# Design review: a minibinder for a Burkholderia cupin domain-containing protein

The target is a cupin domain-containing protein from Burkholderia.

Target sequence: MKLGLNESLARLDDEGTLFTTLFRHGTRDVELYRPRVEDGQTPHTRDEIDVITTGASRFVVDGRECGVAAGDTLFVPAHAAHRFVGFSDDFSTRVFFHGPEGGERARDA

Starting binder: GEALELKAGDRTLKVIKNEKTKKYDVEVKDGNKTLTLKDVASLVIIIERSSSTNPVLVIVEHENKKYYFQLALKNGSDKLDKFKFKVEN

This is the structural model for those sequences.
Amino acid sequence: MKLGLNESLARLDDEGTLFTTLFRHGTRDVELYRPRVEDGQTPHTRDEIDVITTGASRFVVDGRECGVAAGDTLFVPAHAAHRFVGFSDDFSTRVFFHGPEGGERARDA
Amino acid sequence: GEALELKAGDRTLKVIKNEKTKKYDVEVKDGNKTLTLKDVASLVIIIERSSSTNPVLVIVEHENKKYYFQLALKNGSDKLDKFKFKVEN
């Protein structure tokens, strides 16, 4: 199965929404998310991986900020407050929610 | 400026941010009825992506009124289909 980026972006436009779940399997939910105006997302209860698909933004997690652009990968642990700030008009991200409620523990340190 | 347009059934919510003034214009269309709020200084967008029912809430405080625009999913779907709004003095 292929989840094409252009097809996924067109689906958001057709649905008139900011995010849509493209695929579900096991514990994984695969989403396309395109914040606009302000990114007011609330913390989520599972671990998250983002792969930036288009555009650029600043990213804030737990009070720390960095720049991100297409091709970058982000990890956001469960319950962490996070948001995109100053994102470009074409900004979009592929989002993977995975694992159990509360998140997974780190592999042996 | 930046613009947001959300569709829920026959209703739309549109928000335009003026990047110079940092204020918002808000438009809600519900059939033939239109609510327009200009130069809004207080607007919050709340997005709960894990919500199975009501993922988007926009709260506006303007001219001593508080507006709640709640957008909800169609049953068994990831599509926005329902739109409620309340106004409080």

All structures and changes in binding described here come from computation, not experiment.

## The strands beside target G16 and G40–T42

Round 1 makes the replacements E5S, I47S and K79T in the starting binder, our reference. E5 grazes target G16 and K79 rests on target E15, while I47 touches target L18, F19, Y33 and Q41 and pairs its backbone with target G40 and T42. Predicted affinity falls sharply. No reliable pose emerges; shrinking the well-packed I47 may contribute. The reference stays, as it does whenever a variant fails to beat it.

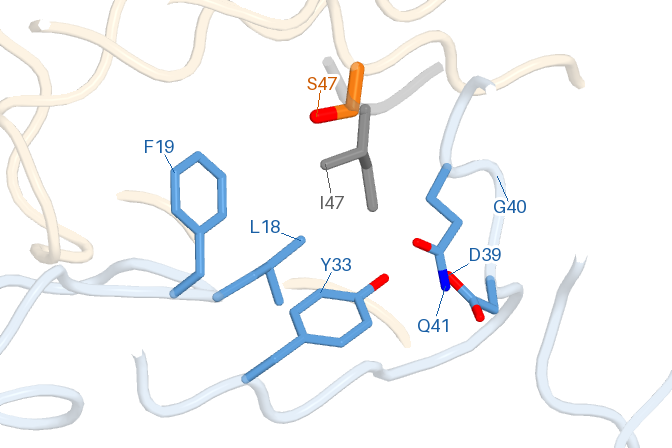
I47S near target L18, F19 and Y33, with the old side chain gray, the new one orange and target residues blue. These views use one predicted model apiece and draw its polar contacts as dashes; the text follows the consensus of the predictions, so the two can differ.

Round 2 combines E2V, L43K and I47V. E2 hydrogen-bonds to the backbone of target V37, L43 has no steady partner, and I47 lies against target L18 and F19. The variant underperforms badly in silico. Its placement is uncertain, so the three effects cannot be separated.

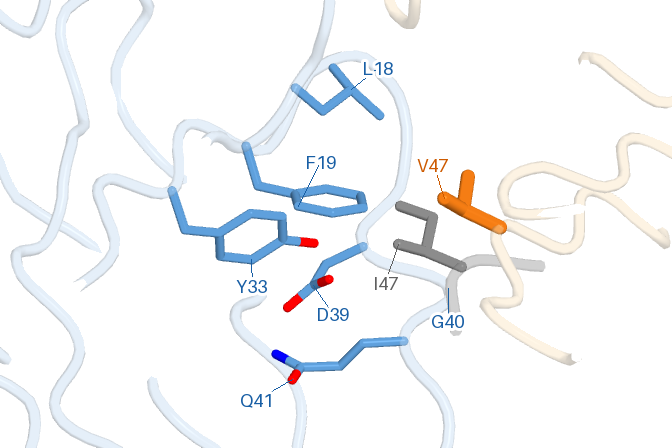
I47V beside target L18, F19 and Q41.

Round 3 tries K7Y, Y24N and I46L. K7 bonds backbone to backbone with target G16, Y24 touches target V37 and hydrogen-bonds to target E38, and I46 brushes target G40 and T42. The set is predicted to weaken binding greatly. There is no dependable complex, but asparagine may be too short to replace the tyrosine's contacts.

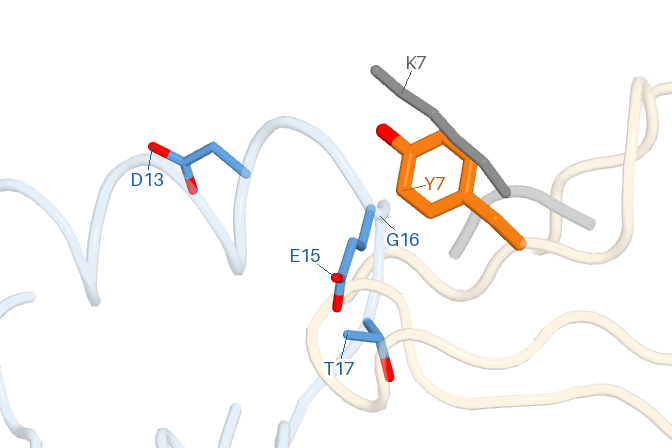
K7Y near target E15, G16 and T17.

Round 4 introduces L4H, I47E and D78T. L4 lies against target L18, R36 and V37, I47 meets target F19 and Y33, and D78 forms a salt bridge with target R24. This is a far poorer predicted binder, with no settled pose. Putting polar or charged groups against those hydrophobic side chains is plausibly costly.

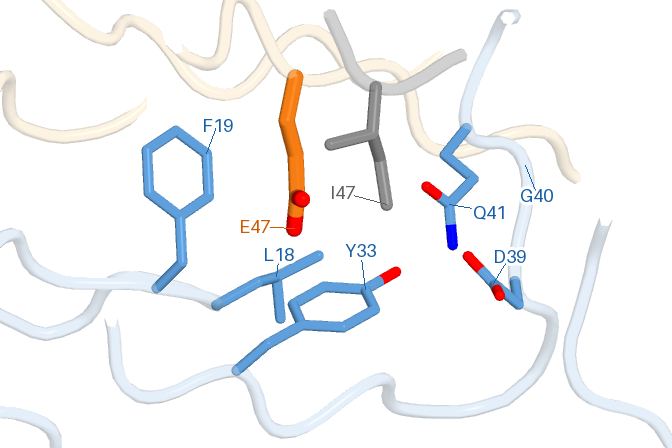
I47E among target L18, F19 and Y33.

## The loops around target T17, F19 and F97

Round 5 brings E2V, Y24R and R49M. E2 and Y24 touch target V37. R49 lies against target F19, Y33 and F97, forms salt bridges with target E31 and E48, and hydrogen-bonds to target Q41. Predicted affinity falls steeply. The arrangement is unresolved, though methionine's inability to form those bridges is a likely factor.

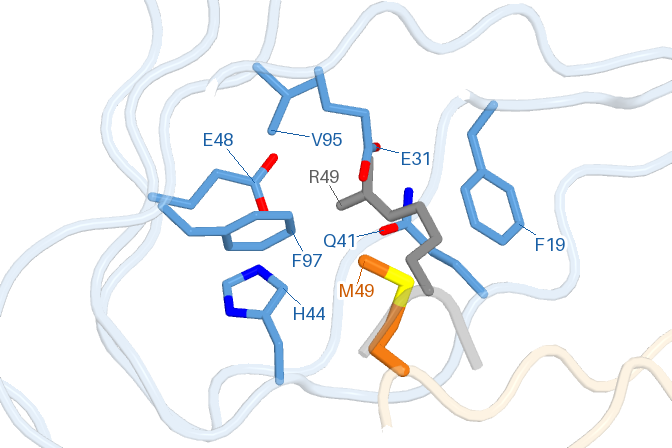
R49M near target F19, E31 and E48.

Round 6 tests V44N, S52T and P55A. Of the old residues, only P55 steadily touches the target, at F19. The replacements are expected to hurt severely, and the binder cannot be placed reliably. Contacts explain little here; asparagine at 44 might destabilize the binder's own strand.

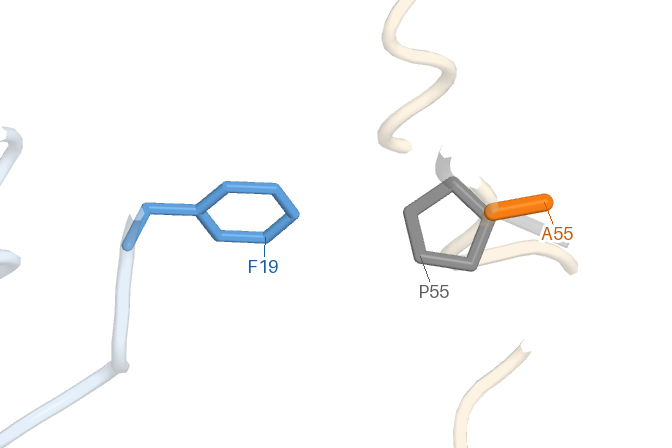
P55A beside target F19.

Round 7 applies V44D, I46V and K79E. V44 has no steady target contact, I46 skims target G40 and T42, and K79 touches target E15. The variant underperforms heavily in silico, leaving no trustworthy pose. Aspartate suits strands poorly, and E79 could repel target E15.

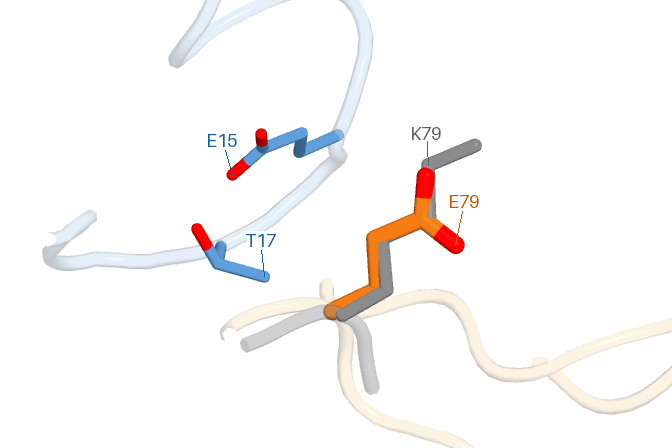
K79E near target E15 and T17.

Round 8 joins E2V, D78K and L80F, where the old residues contact target V37, R24 and T17, respectively. Predicted affinity is about unchanged, and the reference stands. V2 has no steady contact. K78 trades the salt bridge for a hydrogen bond to the backbone of target T21, close to the like charge of target R11. F80 reaches both target T17 and F19. Gains and losses may cancel.

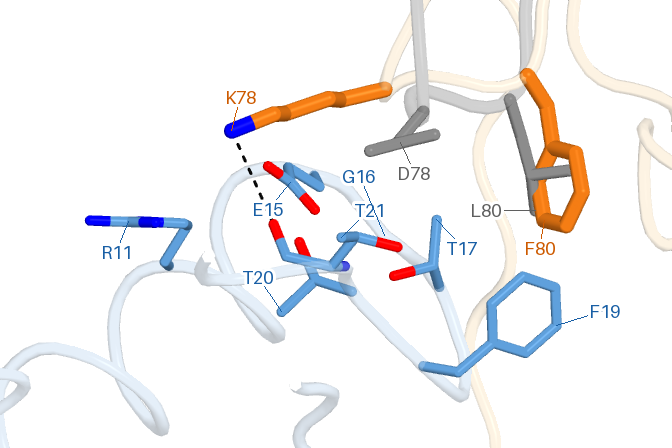
D78K and L80F with target R11, T17, F19 and T21.

Round 9 makes E5V, S50Q and L80F. E5 grazes target G16, S50 has no steady partner, and L80 rests on target T17. Predicted affinity rises, and this variant becomes the reference. Q50 reaches target H44 and F97 and hydrogen-bonds to the backbone of target T45, while binder V56 gains contact with target F19. V5 and F80 add little contact, so glutamine's longer reach is a plausible, though not isolated, cause.

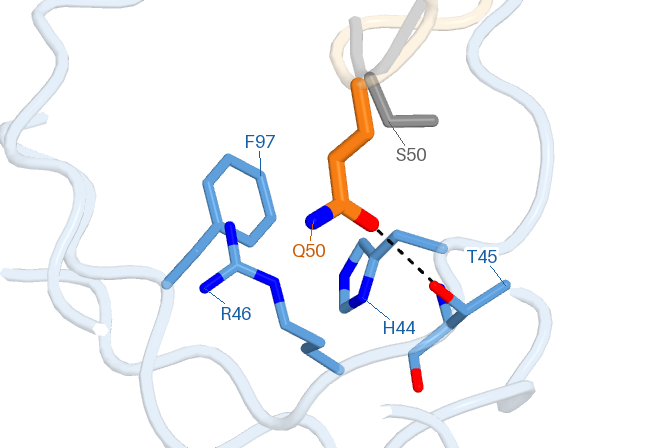
S50Q beside target H44, T45 and F97.

## The binder's first strand and positions 47–49

Round 10 tries L6E, K7S and K79A. L6 lies on target T17, K7 pairs with target G16, and K79 brushes target E15. Together they are predicted to weaken binding greatly. No clear pose results; adding an acid and removing two lysines may be unfavorable near the acidic target stretch D13–E15.

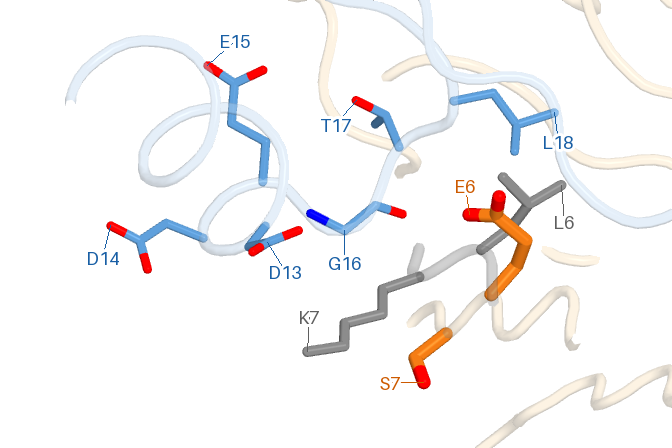
L6E and K7S along target D13 through L18.

Round 11 combines L4W, R49V and P55Y. L4 touches target L18 and R36, R49 bridges to target E31 and E48, and P55 sits on target F19. The result is a much poorer predicted binder whose position is uncertain. Valine cannot keep the charge pairing, and the two large rings may crowd the interface.

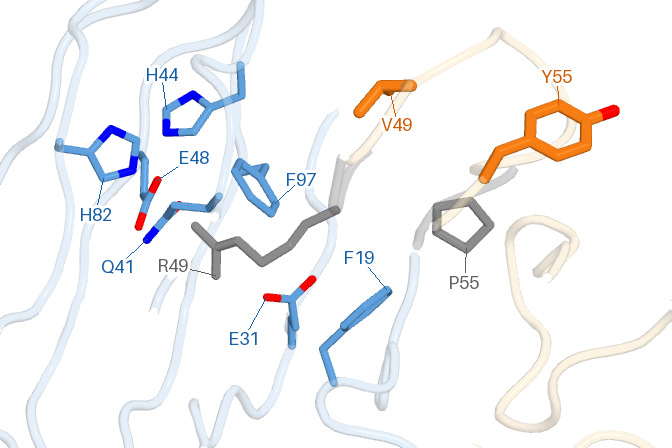
R49V and P55Y near target F19, E31 and F97.

Round 12 introduces V5F, I47V and D78K. V5 skims target G16 and T17, I47 touches target L18, F19, G40 and Q41, and D78 pairs with target R24. Predicted affinity falls. F5 settles on target G16. V47 keeps its backbone pairing but loses target L18, and K78 again gives up the salt bridge and approaches target R11. Thinner packing and charge repulsion could both contribute.

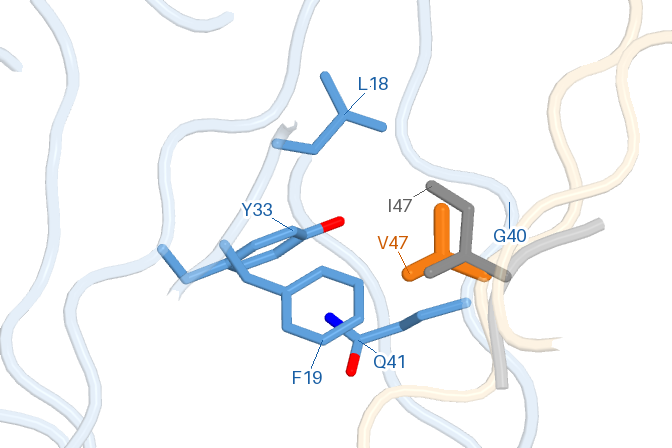
I47V with target L18, F19, G40 and Q41.

Round 13 tests E2R, L43Y and I46T. In this reference, E2 forms salt bridges with target R34 and R36, L43 grazes target E38, and I46 grazes target G40 and T42. The set is expected to hurt considerably. Without a reliable complex the cause is open, but R2 would probably be repelled by the target arginines.

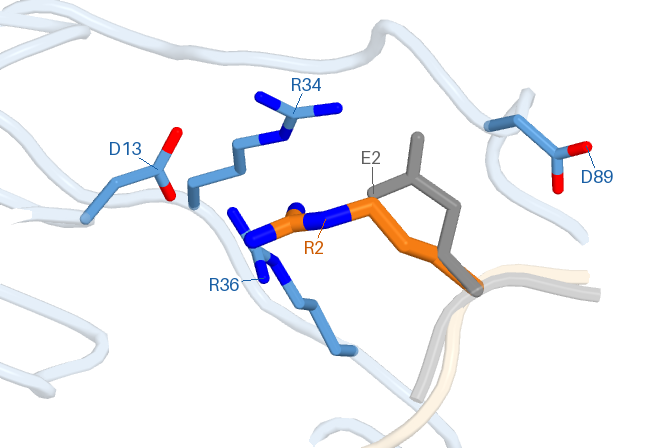
E2R near target R34, R36 and D89.

Round 14 applies L4E, K17I and R49E. L4 rests on target L18 and R36, K17 forms a salt bridge with target E38, and R49 does so with target E31 and E48. Predicted affinity falls a long way, and no pose is convincing. Reversing the charge at 49 likely turns attraction into repulsion, on top of removing the lysine's bridge.

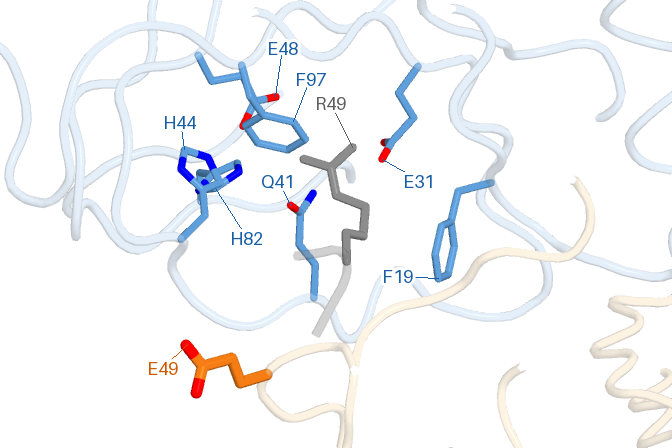
R49E beside target E31, Q41 and E48.

Round 15 makes I47T, E48Q and N54S. I47 touches target L18, F19, G40 and Q41, binder E48 rests on target T42, and N54 has no steady partner. The variant outperforms the reference by a wide margin in silico and replaces it.

T47 keeps the backbone pairing with target G40 and T42 but packs only against target F19, which S54 now touches too. Q48 stays on target T42. Binder I45 gains a backbone bond to target G40 and binder L43 meets target V37, although R49 loses its bridge to target E48 and Q50 leaves target H44 and T45. Longer strand pairing and less negative charge near an acidic surface may explain the gain, which cannot be assigned to one replacement.

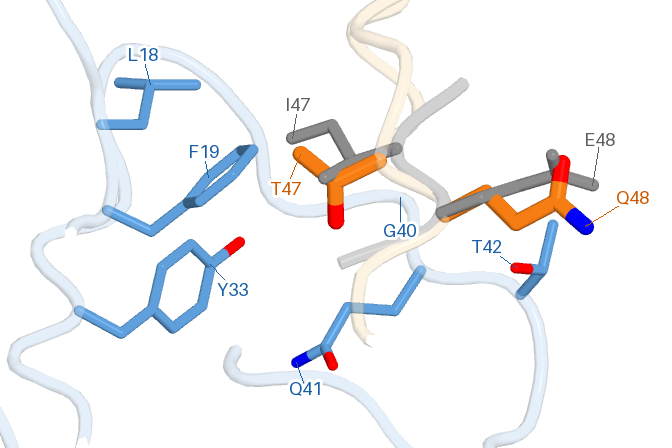
I47T and E48Q with target F19, G40 and T42.

## The surface from target D29 to R46

Round 16 brings K7N, I45Q and R49Y. K7 touches target E15 and G16, I45 lies on target V37 and pairs with target G40, and R49 bridges to target E31 amid target F19, Y33 and H44. This is a far poorer predicted binder, with no dependable placement. Tyrosine offers a ring but no positive charge, and glutamine may suit target V37 less than isoleucine does.

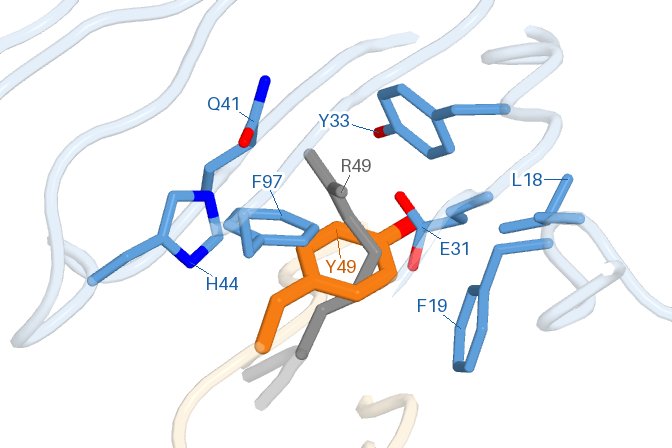
R49Y among target F19, E31, Y33 and H44.

Round 17 tries Q50D, Q70A and L73K. Q50 hydrogen-bonds to target R46 and touches target F97; the other two lack steady target contacts. Predicted affinity holds roughly level, so the reference is kept. D50 forms a salt bridge with target R46 and touches target H44 and F97, but repulsion from nearby target D29 may offset this. K73 only brushes target F19.

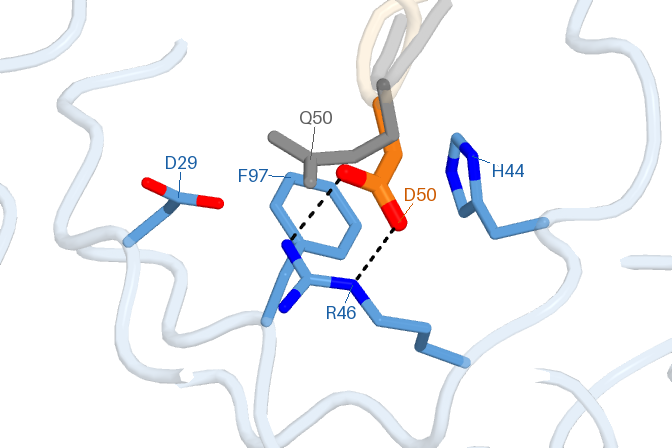
Q50D near target D29, H44, R46 and F97.

Round 18 combines A3P, L43K and T47V. The backbone of A3 hydrogen-bonds to target R36, L43 rests on target V37, and T47 touches target F19 while pairing with target G40 and T42. The replacements are predicted to weaken binding drastically, and the pose is unresolved. Proline may distort the first strand, lysine may fit poorly against target V37, or the threonine hydroxyl may matter.

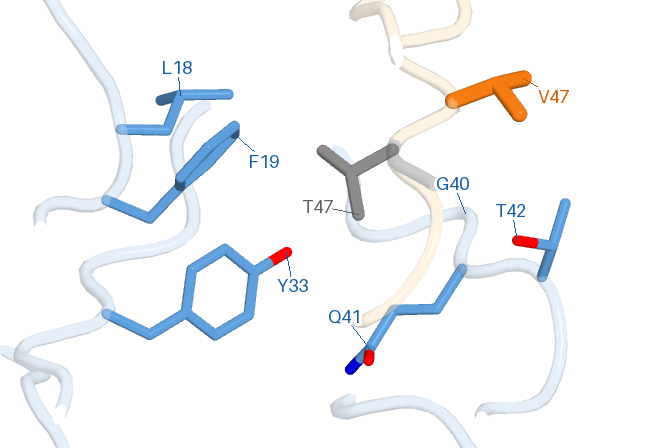
T47V beside target F19, G40 and T42.

Round 19 tests A3K, L6V and R49H. A3 bonds to target R36, L6 touches target T17, and R49 holds its salt bridge with target E31. The variant underperforms markedly in silico, without a credible complex. Histidine, shorter and mostly neutral, probably cannot stand in for arginine, though the other replacements may share the blame.

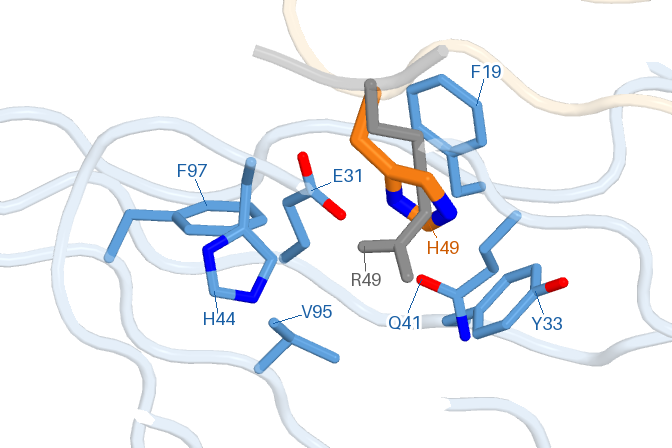
R49H near target F19, E31 and Y33.

## The whole interface

The best design is the round 15 variant, a far better predicted binder than the start. It carries E5V, S50Q and L80F from round 9, plus I47T, E48Q and N54S.

Final binder: GEALVLKAGDRTLKVIKNEKTKKYDVEVKDGNKTLTLKDVASLVIITQRQSSTSPVLVIVEHENKKYYFQLALKNGSDKFDKFKFKVEN

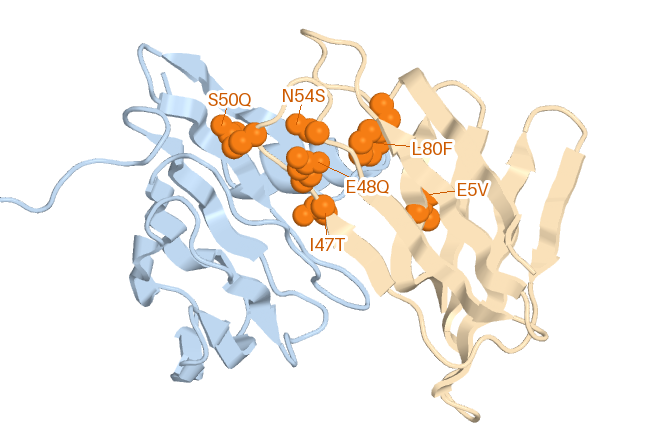
The final complex, with the target pale blue, the binder pale orange and side chains that differ from the start as orange spheres.

The predictions favor a binder that pairs backbones with the target in two places: positions 45 and 47 with target G40 and T42, and position 7 with target G16. Threonine is favored at 47, in company with a neutral Q48 and a small S54. Position 49 appears to need arginine, which can lie along target F19 and Y33 while reaching target E31; every variant lacking it fares far worse, though each has other replacements too.

Around that center, the models favor hydrophobic side chains at 4, 6 and 80 over target T17–F19, and Y24, L43 and I45 around target V37. Position 50 suits a polar side chain that reaches target R46 and F97, and position 78 suits an acid facing target R11 and R24.

Since no replacement is tested alone, the cautions are inferences. The predictions argue against acids at 47 and 49 or near target D13–E15, positive charge facing target R34 and R36, polar residues on the hydrophobic contacts at 4, 43 and 45, and poor strand formers at 3 and 44.